Designing an Antibody Fv Against an ASCH Domain

This site on an ASCH domain-containing protein mixes acidic, basic and greasy side chains across strands and neighboring loops. A binder has to cover the nonpolar surface while giving any charge it buries a suitable partner. Every structure and outcome here comes from computed predictions of the interface, and no affinity is measured.

Target sequence: MSTLHLTLKKQWFDMILSGVKTEEYRDIKPYYNLRLIGKEYDSVIFRNGYARDAPRLTIELKSIRFGTGKPEWGAEANKKYFVLYLGKIINTKNIDK

Starting Fv: VH: QVQLQESGAEVMKPGASVKISCKATGYSITLSFMEWMKQRPGGGLEYIGEIDPASGTTYYNEKFKGKATFTADTSSNTAYMQLSSLTSEDSAVYYCARFKDFYRYWGQGTTLTVSS VL: DIELTQSPATLSVTPGDSVSLSCRASQSILFMLHWYQQKSHEPPRLLIKYGKMLQSGIPSRFSGSGSGTDFTLSINSVETEDFGMYFCGQAFSNPYTFGGGTKLEIK

The predicted pose of the binder on its target:
């Protein structure tokens, strides 16, 4: 089992935590090419911030695809991304602050 | 170990409908998308579409809208494809495949023959 | 839809020959191309992922190159077990598509 670690701004973190947002997007750039292409992840840990005790959630990763995203979830219109399709939340940490 | 077992070969008459099953073992079908492909004798592979078994959400290649219908039964860990209004053009091998992170894990294929 | 054109349609060779198979996409698909081998009465078998990455368990005589629109599968010193059909498939965007195939047959 392999876990991907990503950081999110509070807006998107909260929407994923609530179950409203079921996709996350990353730019198609060398940094993400190296982390995502040819890798197999079963889950993602999203962090809200860089503090040692930042809020975190662990969520199932169903698939990574190329595609366009939803503007209401932070994507620019007509822009291609790595699209992370999310499943069930597995656990959370520090969400009470 | 991930395995996809499809139902056995079918011989059908024009105008009938058929339902092909794809039973998964070694993982829950709710953890990834399930795809369906068609391969005619001597022809290439065609992507029919897919289902997200967790939500029931489907995508159909435009060429197969009205022809194919996908369902899934998560309690039996089985995906299904129904083909309606069969013609000789539907004679082919049909594959289910688990699609995850740009990879496909294929079933063994189901041969469908449509003849009078 | 992204069209994949494979060439040649048939390639007749003697074991020990080295060969190259071509797959051309109608638009850029970055590195999102996979190569498959298919033998009679079997599902396709993944050989090369992302244009260049050799799948675990595949002999090192297989290699892939290219990106964007032009991709090549190479087999260095063909063995008798290599005869069969070879397909490329793109995983860049829906609907996902496949090439028409190249048949590798004994001369």
């Amino acid at each position: 089992m392999s876990t991907l670690h990503l950081t999110l701004k509070k807006q998107w973190f909260d929407m994923i935590l609530s179950g409203v947002k079921t996709e996350e997007y990353r730019d198609i750039k060398p940094y993400y090419n190296l982390r995502l292409i040819g890798k197999e992840y079963d889950s993602v840990i999203f962090r809200n911030g860089y503090a040692r005790d930042a809020p975190r959630l662990t969520i199932e990763l169903k698939s990574i695809r190329f595609g366009t995203g939803k503007p209401e979830w932070g994507a620019e219109a007509n822009k291609k991304y790595f699209v992370l399709y999310l499943g069930k939340i597995i656990n959370t940490k520090n969400i009470d602050k | 170990q991930v395995q996809l077992q499809e139902s056995g070969a079918e011989v059908m008459k024009p105008g009938a409908s058929v339902k092909i099953s794809c039973k998964a073992t070694g993982y829950s079908i709710t953890l990834s998308f399930m795809e369906w492909m068609k391969q005619r004798p001597g022809g290439g592979l065609e992507y029919i579409g897919e289902i997200d078994p967790a939500s029931g959400t489907t995508y159909y290649n435009e060429k197969f809208k009205g022809k194919a219908t996908f369902t899934a039964d998560t309690s039996s860990n089985t995906a299904y494809m129904q083909l309606s209004s069969l013609t000789s053009e539907d004679s082919a091998v049909y594959y289910c495949a688990r699609f995850k992170d740009f990879y496909r894990y294929w079933g063994q294929g189901t041969t469908l023959t449509v003849s009078s | 839809d992204i069209e994949l054109t494979q060439s040649p349609a048939t390639l007749s060779v003697t074991p020990g020959d080295s060969v190259s198979l071509s797959c051309r996409a109608s638009q850029s698909i970055l590195f999102m191309l996979h190569w498959y081998q298919q033998k009679s009465h079997e599902p396709p078998r993944l050989l090369i992922k992302y244009g260049k990455m050799l799948q675990s368990g595949i002999p090192s005589r297989f290699s892939g190159s290219g990106s964007g629109t032009d991709f090549t599968l190479s087999i260095n010193s063909v063995e008798t077990e290599d005869f069969g059909m070879y397909f490329c498939g793109q995983a860049f965007s829906n609907p996902y598509t496949f090439g028409g195939g190249t048949k590798l047959e004994i001369k």

H: and L: mark the binder's heavy and light chains, and unprefixed residues belong to the target. Numbering runs sequentially along each chain. Each step mutates the parent sequence, the best design so far.

How would H:F99S change the binder's engagement with the target? It strengthens predicted engagement. The CDR-H3 phenylalanine rests against R65, whereas serine hydrogen-bonds to it. H:E35 also gains a salt bridge to R65, suggesting that removing the ring opens the arginine to polar partners. The mutation enters the parent sequence.

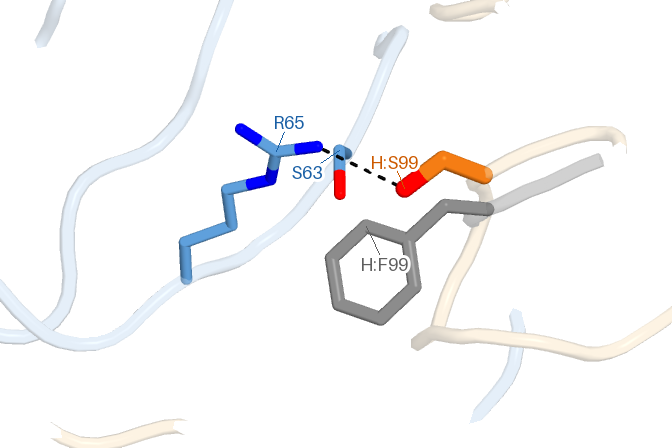
H:F99S beside S63 and R65, with the old side chain gray, the new one orange and target residues blue. Throughout, dashed lines are the polar contacts of just the one model drawn; a bond that most other predictions lack is treated as absent in the text.

If H:T30K and L:F92W were made, would binding suffer? No, it is predicted to hold steady. The CDR-L3 tryptophan extends phenylalanine's contact with F66 to I28 and K80, but the CDR-H1 lysine sits near the like-charged K88. These effects may cancel. The parent sequence stays.

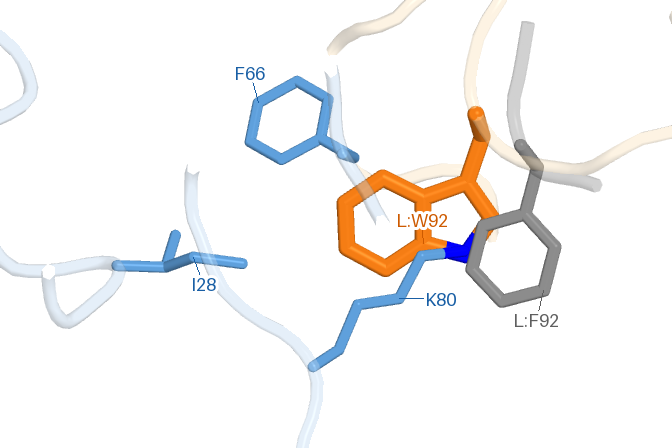
L:F92W with I28, F66 and K80.

Would you keep the variant with H:D52N and L:F92Y or drop it? Drop it; predicted binding suffers badly. Tyrosine preserves the contact with F66, but neutral asparagine gives up the CDR-H2 salt bridge to K62. The lost charge is the likelier cause, although the mutations are not separated.

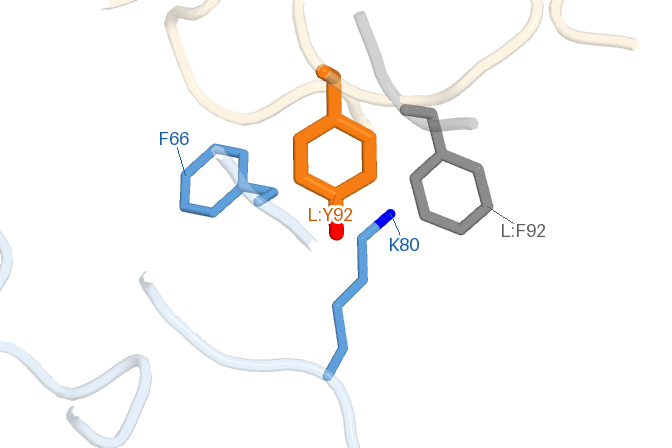
L:F92Y with F66 and K80.

What is your best estimate of whether H:D101N with L:M32L strengthens, weakens or preserves binding? Preserves it, by this estimate. Asparagine removes a negative charge near E40 and hydrogen-bonds to the backbone of Y41 and I64, but H:K100 loses its own bond to Y41. Leucine touches F66 as methionine does. Neither mutation is retained.

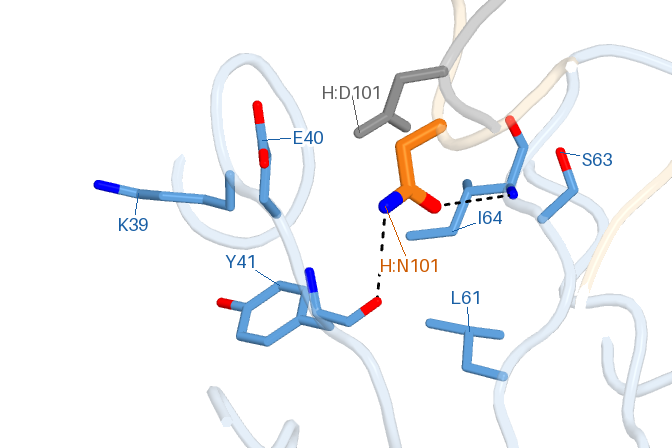
H:D101N with E40, Y41 and I64.

What's the likely effect of H:D101Y, L:F31Y and L:M32A? Likely a gain in predicted binding. H:Y101 replaces a charge unwelcome beside E40 with a ring that lies against it and hydrogen-bonds to D42. H:K100 trades backbone bonds for a salt bridge to D42. In CDR-L1, alanine still meets F66, while L:Y31 only grazes I37. All three carry forward, with the credit undivided.

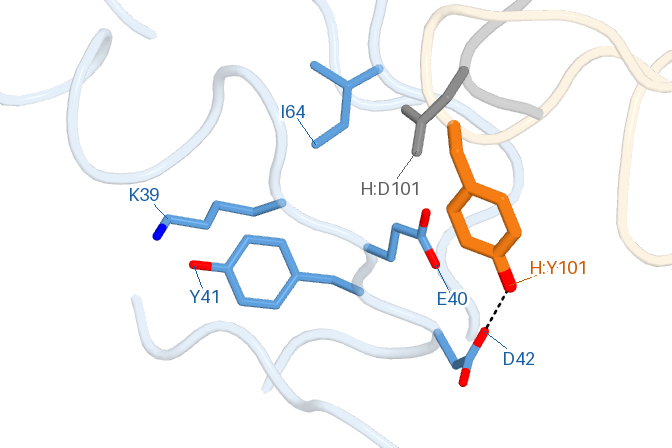
H:D101Y with E40 and D42.

How would H:Y103F, L:L30V and L:Y50E change engagement? They weaken it in the model. Without its hydroxyl, H:F103 loses hold of E40, and the shorter L:V30 hardly reaches I28. L:E50 keeps contact with I37 and bonds to the G38 backbone. A new salt bridge from H:R104 to E40 apparently cannot compensate, and the parent sequence stands.

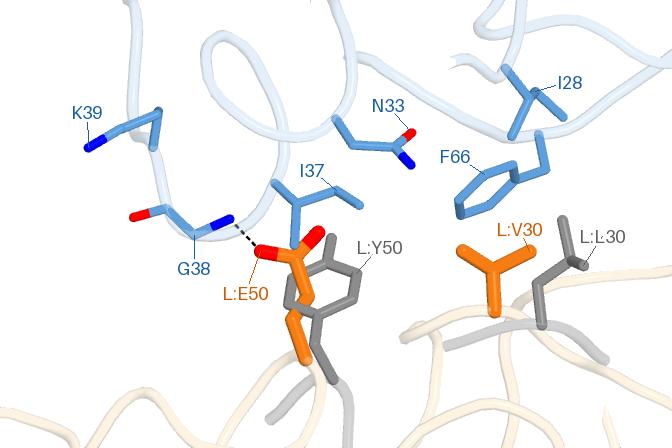
L:Y50E and L:L30V with I28, I37 and G38.

If H:D52G were made, would binding suffer? Yes, predicted binding would suffer greatly. Glycine has no side chain to pair with K62, and no other contact changes. This single mutation points to the salt bridge as a major support, so aspartate stays.

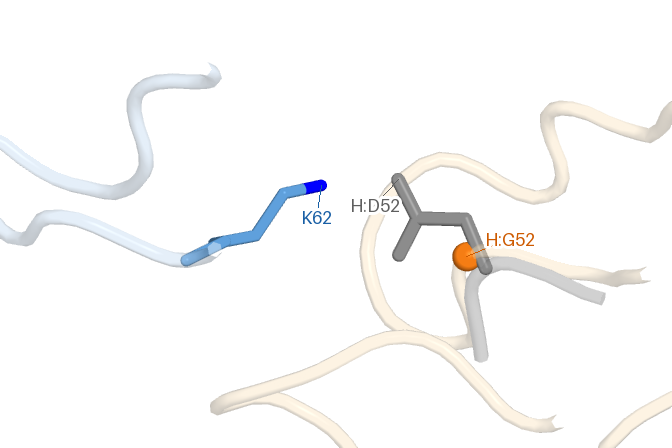
H:D52G near K62.

Would you keep the variant with H:Y101N, H:F102G and L:F92W? Keep it; predicted binding improves. Asparagine exchanges the E40 and D42 contacts for hydrogen bonds to S63 and the backbone of K39 and I64. Glycine gives up contact with F82 and most of that with I64, perhaps letting CDR-H3 settle differently. Tryptophan again spans I28, F66 and K80, with its backbone bonded to K80. The trio joins the parent sequence, though no member can be singled out.

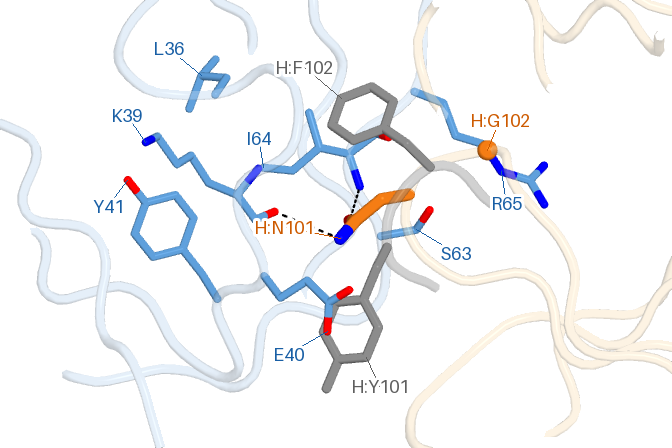
H:Y101N and H:F102G with K39, S63, I64 and R65.

Would you estimate that H:F33L, L:A32F and L:M53W strengthen, weaken or preserve binding? They weaken it sharply, by this estimate. In the parent sequence, H:F33 covers S63, R65 and Y85, L:A32 meets F66, and L:M53 lies against I37 and G38. The variant cannot be placed reliably on the target, so no new contacts explain the loss. It is discarded.

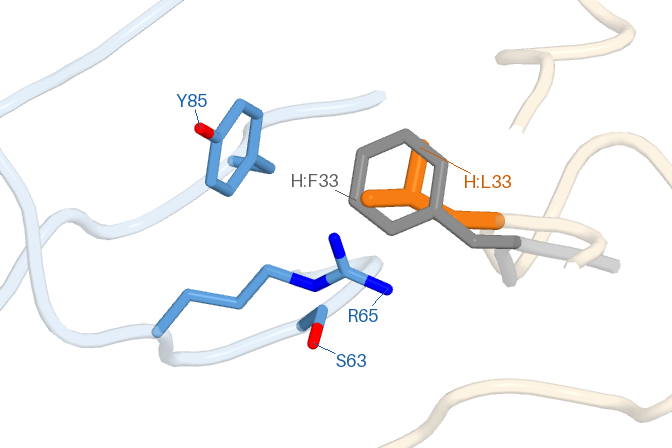
H:F33L with S63, R65 and Y85.

What's the likely effect of H:N101Q and L:L30F? Likely no real change in computed binding. The longer glutamine keeps the K39 backbone bond, while H:K100 takes over bonding to S63 and I64. Phenylalanine adds I28 and I37 to leucine's F66 contact, but L:Y31 loses I37. Contacts seem mostly redistributed, and the parent sequence remains.

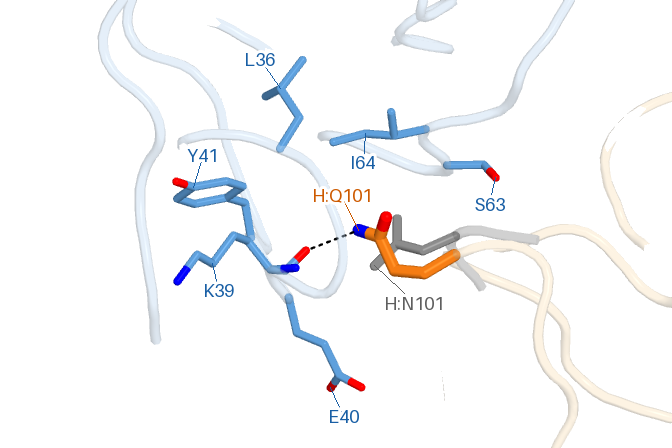
H:N101Q with K39, S63 and I64.

How would H:L31S change engagement? It leaves predicted engagement about the same. The CDR-H1 leucine leans on E60, while serine merely brushes E60 and K62. A greasy contact with an acid probably contributes little. Leucine stays.

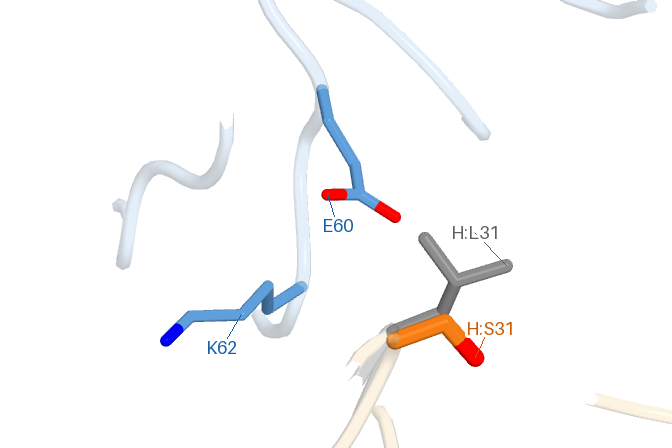
H:L31S with E60 and K62.

If H:F33Y, L:Y50H and L:Y96D were made, would binding suffer? Yes, heavily in the prediction. H:Y33 still covers S63, R65 and Y85, and L:H50 still meets I37 and G38. L:Y96 only skims R65, and aspartate there finds no lasting partner. These small contact changes do not explain so large a loss, and the variant is set aside.

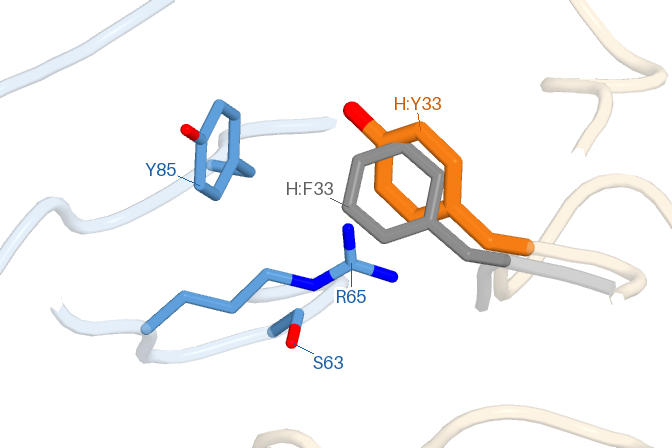
H:F33Y with S63, R65 and Y85.

Would you keep the H:L31D variant or drop it? Either way; predicted binding hardly shifts. Aspartate loses the E60 contact and approaches K62 without forming a salt bridge. Together with the serine result, this suggests a tolerant position. The parent sequence keeps leucine.

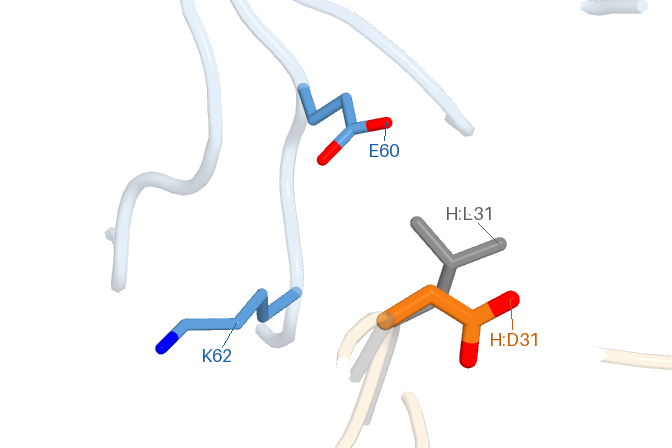
H:L31D with E60 and K62.

What is your best estimate for H:L31S, H:D52Y and H:S99F together? They weaken binding, by this estimate. H:Y52 reaches Y85 but abandons the K62 salt bridge. H:F99 replaces the hydrogen bond to R65 with ring contact, and the H:E35 salt bridge disappears. Since H:L31S alone is neutral, the other two are the likely causes. None carries forward.

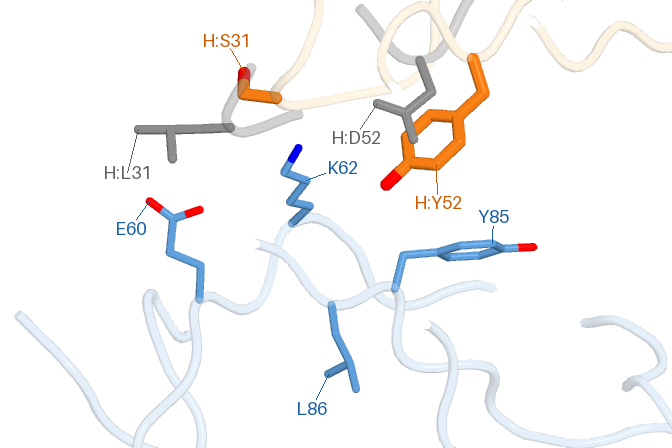
H:D52Y and H:L31S with E60, K62 and Y85.

What's the likely effect of H:N101Y and L:A91I? Likely a gain in modelled binding. Tyrosine swaps asparagine's bonds for contact with E40 and D42, including a hydrogen bond to D42. In CDR-L3, isoleucine presses against F66, which alanine scarcely reaches, and L:Y31 gains contact with F66 and a hydrogen bond to N33. Fuller burial of F66 may help, but neither mutation is isolated. Both enter the parent sequence.

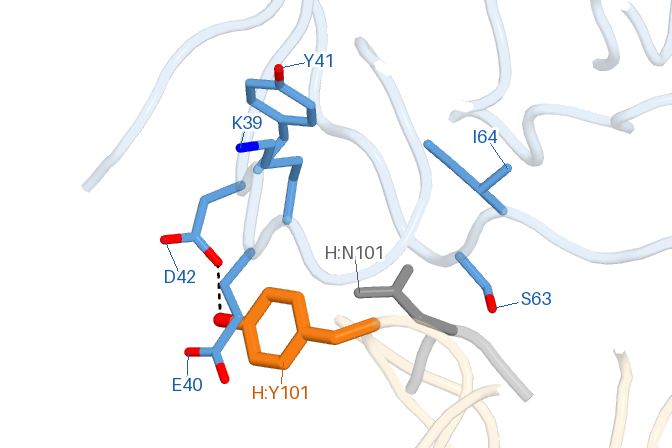
H:N101Y with E40 and D42.

How would H:S99E change engagement? It leaves predicted engagement essentially unchanged. Glutamate turns serine's hydrogen bond to R65 into a salt bridge and also bonds to S63. With H:E35 and H:E50 already paired to R65, another acid may have little to add. Serine stays.

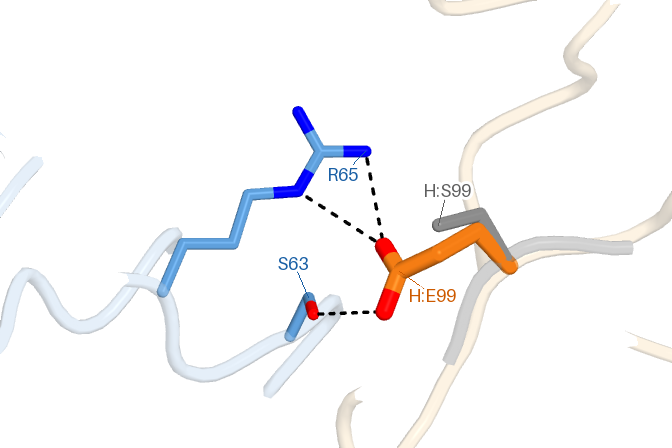
H:S99E with S63 and R65.

If H:K100S, L:Y31E and L:A32T were made, would binding suffer? Yes, the predicted loss is large. Serine forfeits lysine's salt bridge to D42, and H:Y101 lets go of D42 too. Glutamate loses tyrosine's hold on N33 and F66 and barely reaches I37, while threonine keeps the F66 contact. Damage on either chain could be responsible, and the parent sequence is retained.

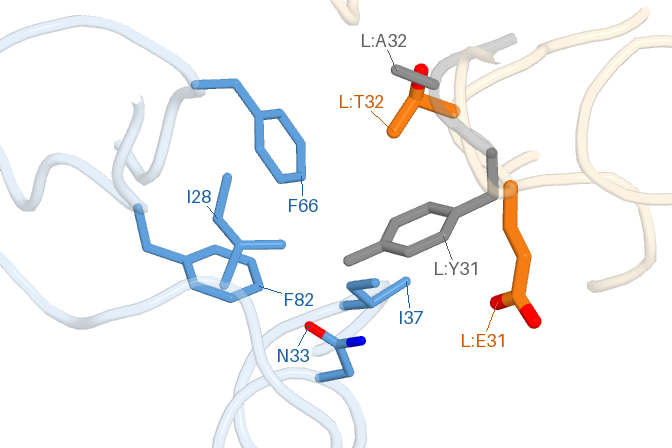
L:Y31E and L:A32T with N33, I37 and F66.

The best design overall is the one formed by adding H:N101Y and L:A91I. It differs from the start by H:F99S, H:D101Y, H:F102G, L:F31Y, L:M32A, L:A91I and L:F92W. Its predicted binding is far better, and its interface is modelled with confidence.

Final Fv: VH: QVQLQESGAEVMKPGASVKISCKATGYSITLSFMEWMKQRPGGGLEYIGEIDPASGTTYYNEKFKGKATFTADTSSNTAYMQLSSLTSEDSAVYYCARSKYGYRYWGQGTTLTVSS VL: DIELTQSPATLSVTPGDSVSLSCRASQSILYALHWYQQKSHEPPRLLIKYGKMLQSGIPSRFSGSGSGTDFTLSINSVETEDFGMYFCGQIWSNPYTFGGGTKLEIK

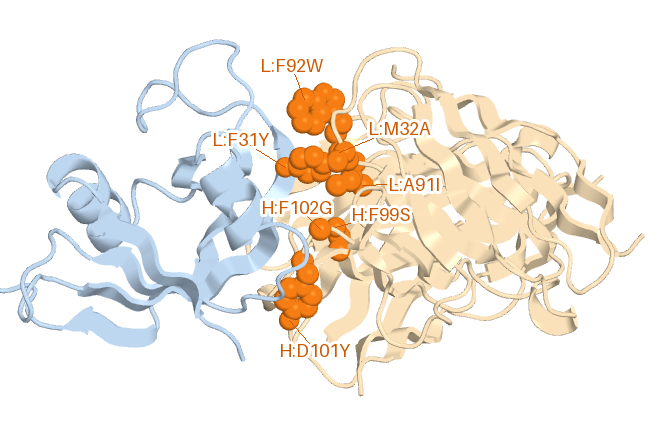
The whole final complex, with the target pale blue, the binder pale orange and side chains that differ from the start as orange spheres.

The predictions favor a binder that pairs the target's charges with its heavy chain and covers the greasy patch with its light chain. The clearest preferences are aspartate at H:52 for K62 and a polar residue at H:99 for R65, alongside H:E35, H:E50 and the ring of H:F33.

Evidence from combined mutations is less certain. It favors H:K100 and H:Y103 facing D42 and E40, with an uncharged hydrogen-bonding residue, tyrosine or asparagine, at H:101. Around I28, I37 and F66, it favors aromatic or nonpolar side chains such as L:Y31, L:Y50, L:I91 and L:W92, with a small L:A32.

The models argue against removing the acid at H:52, returning phenylalanine to H:99, or making combined changes that turn light-chain tyrosines into acids. Extra acids at H:31 or H:99 bring no predicted benefit.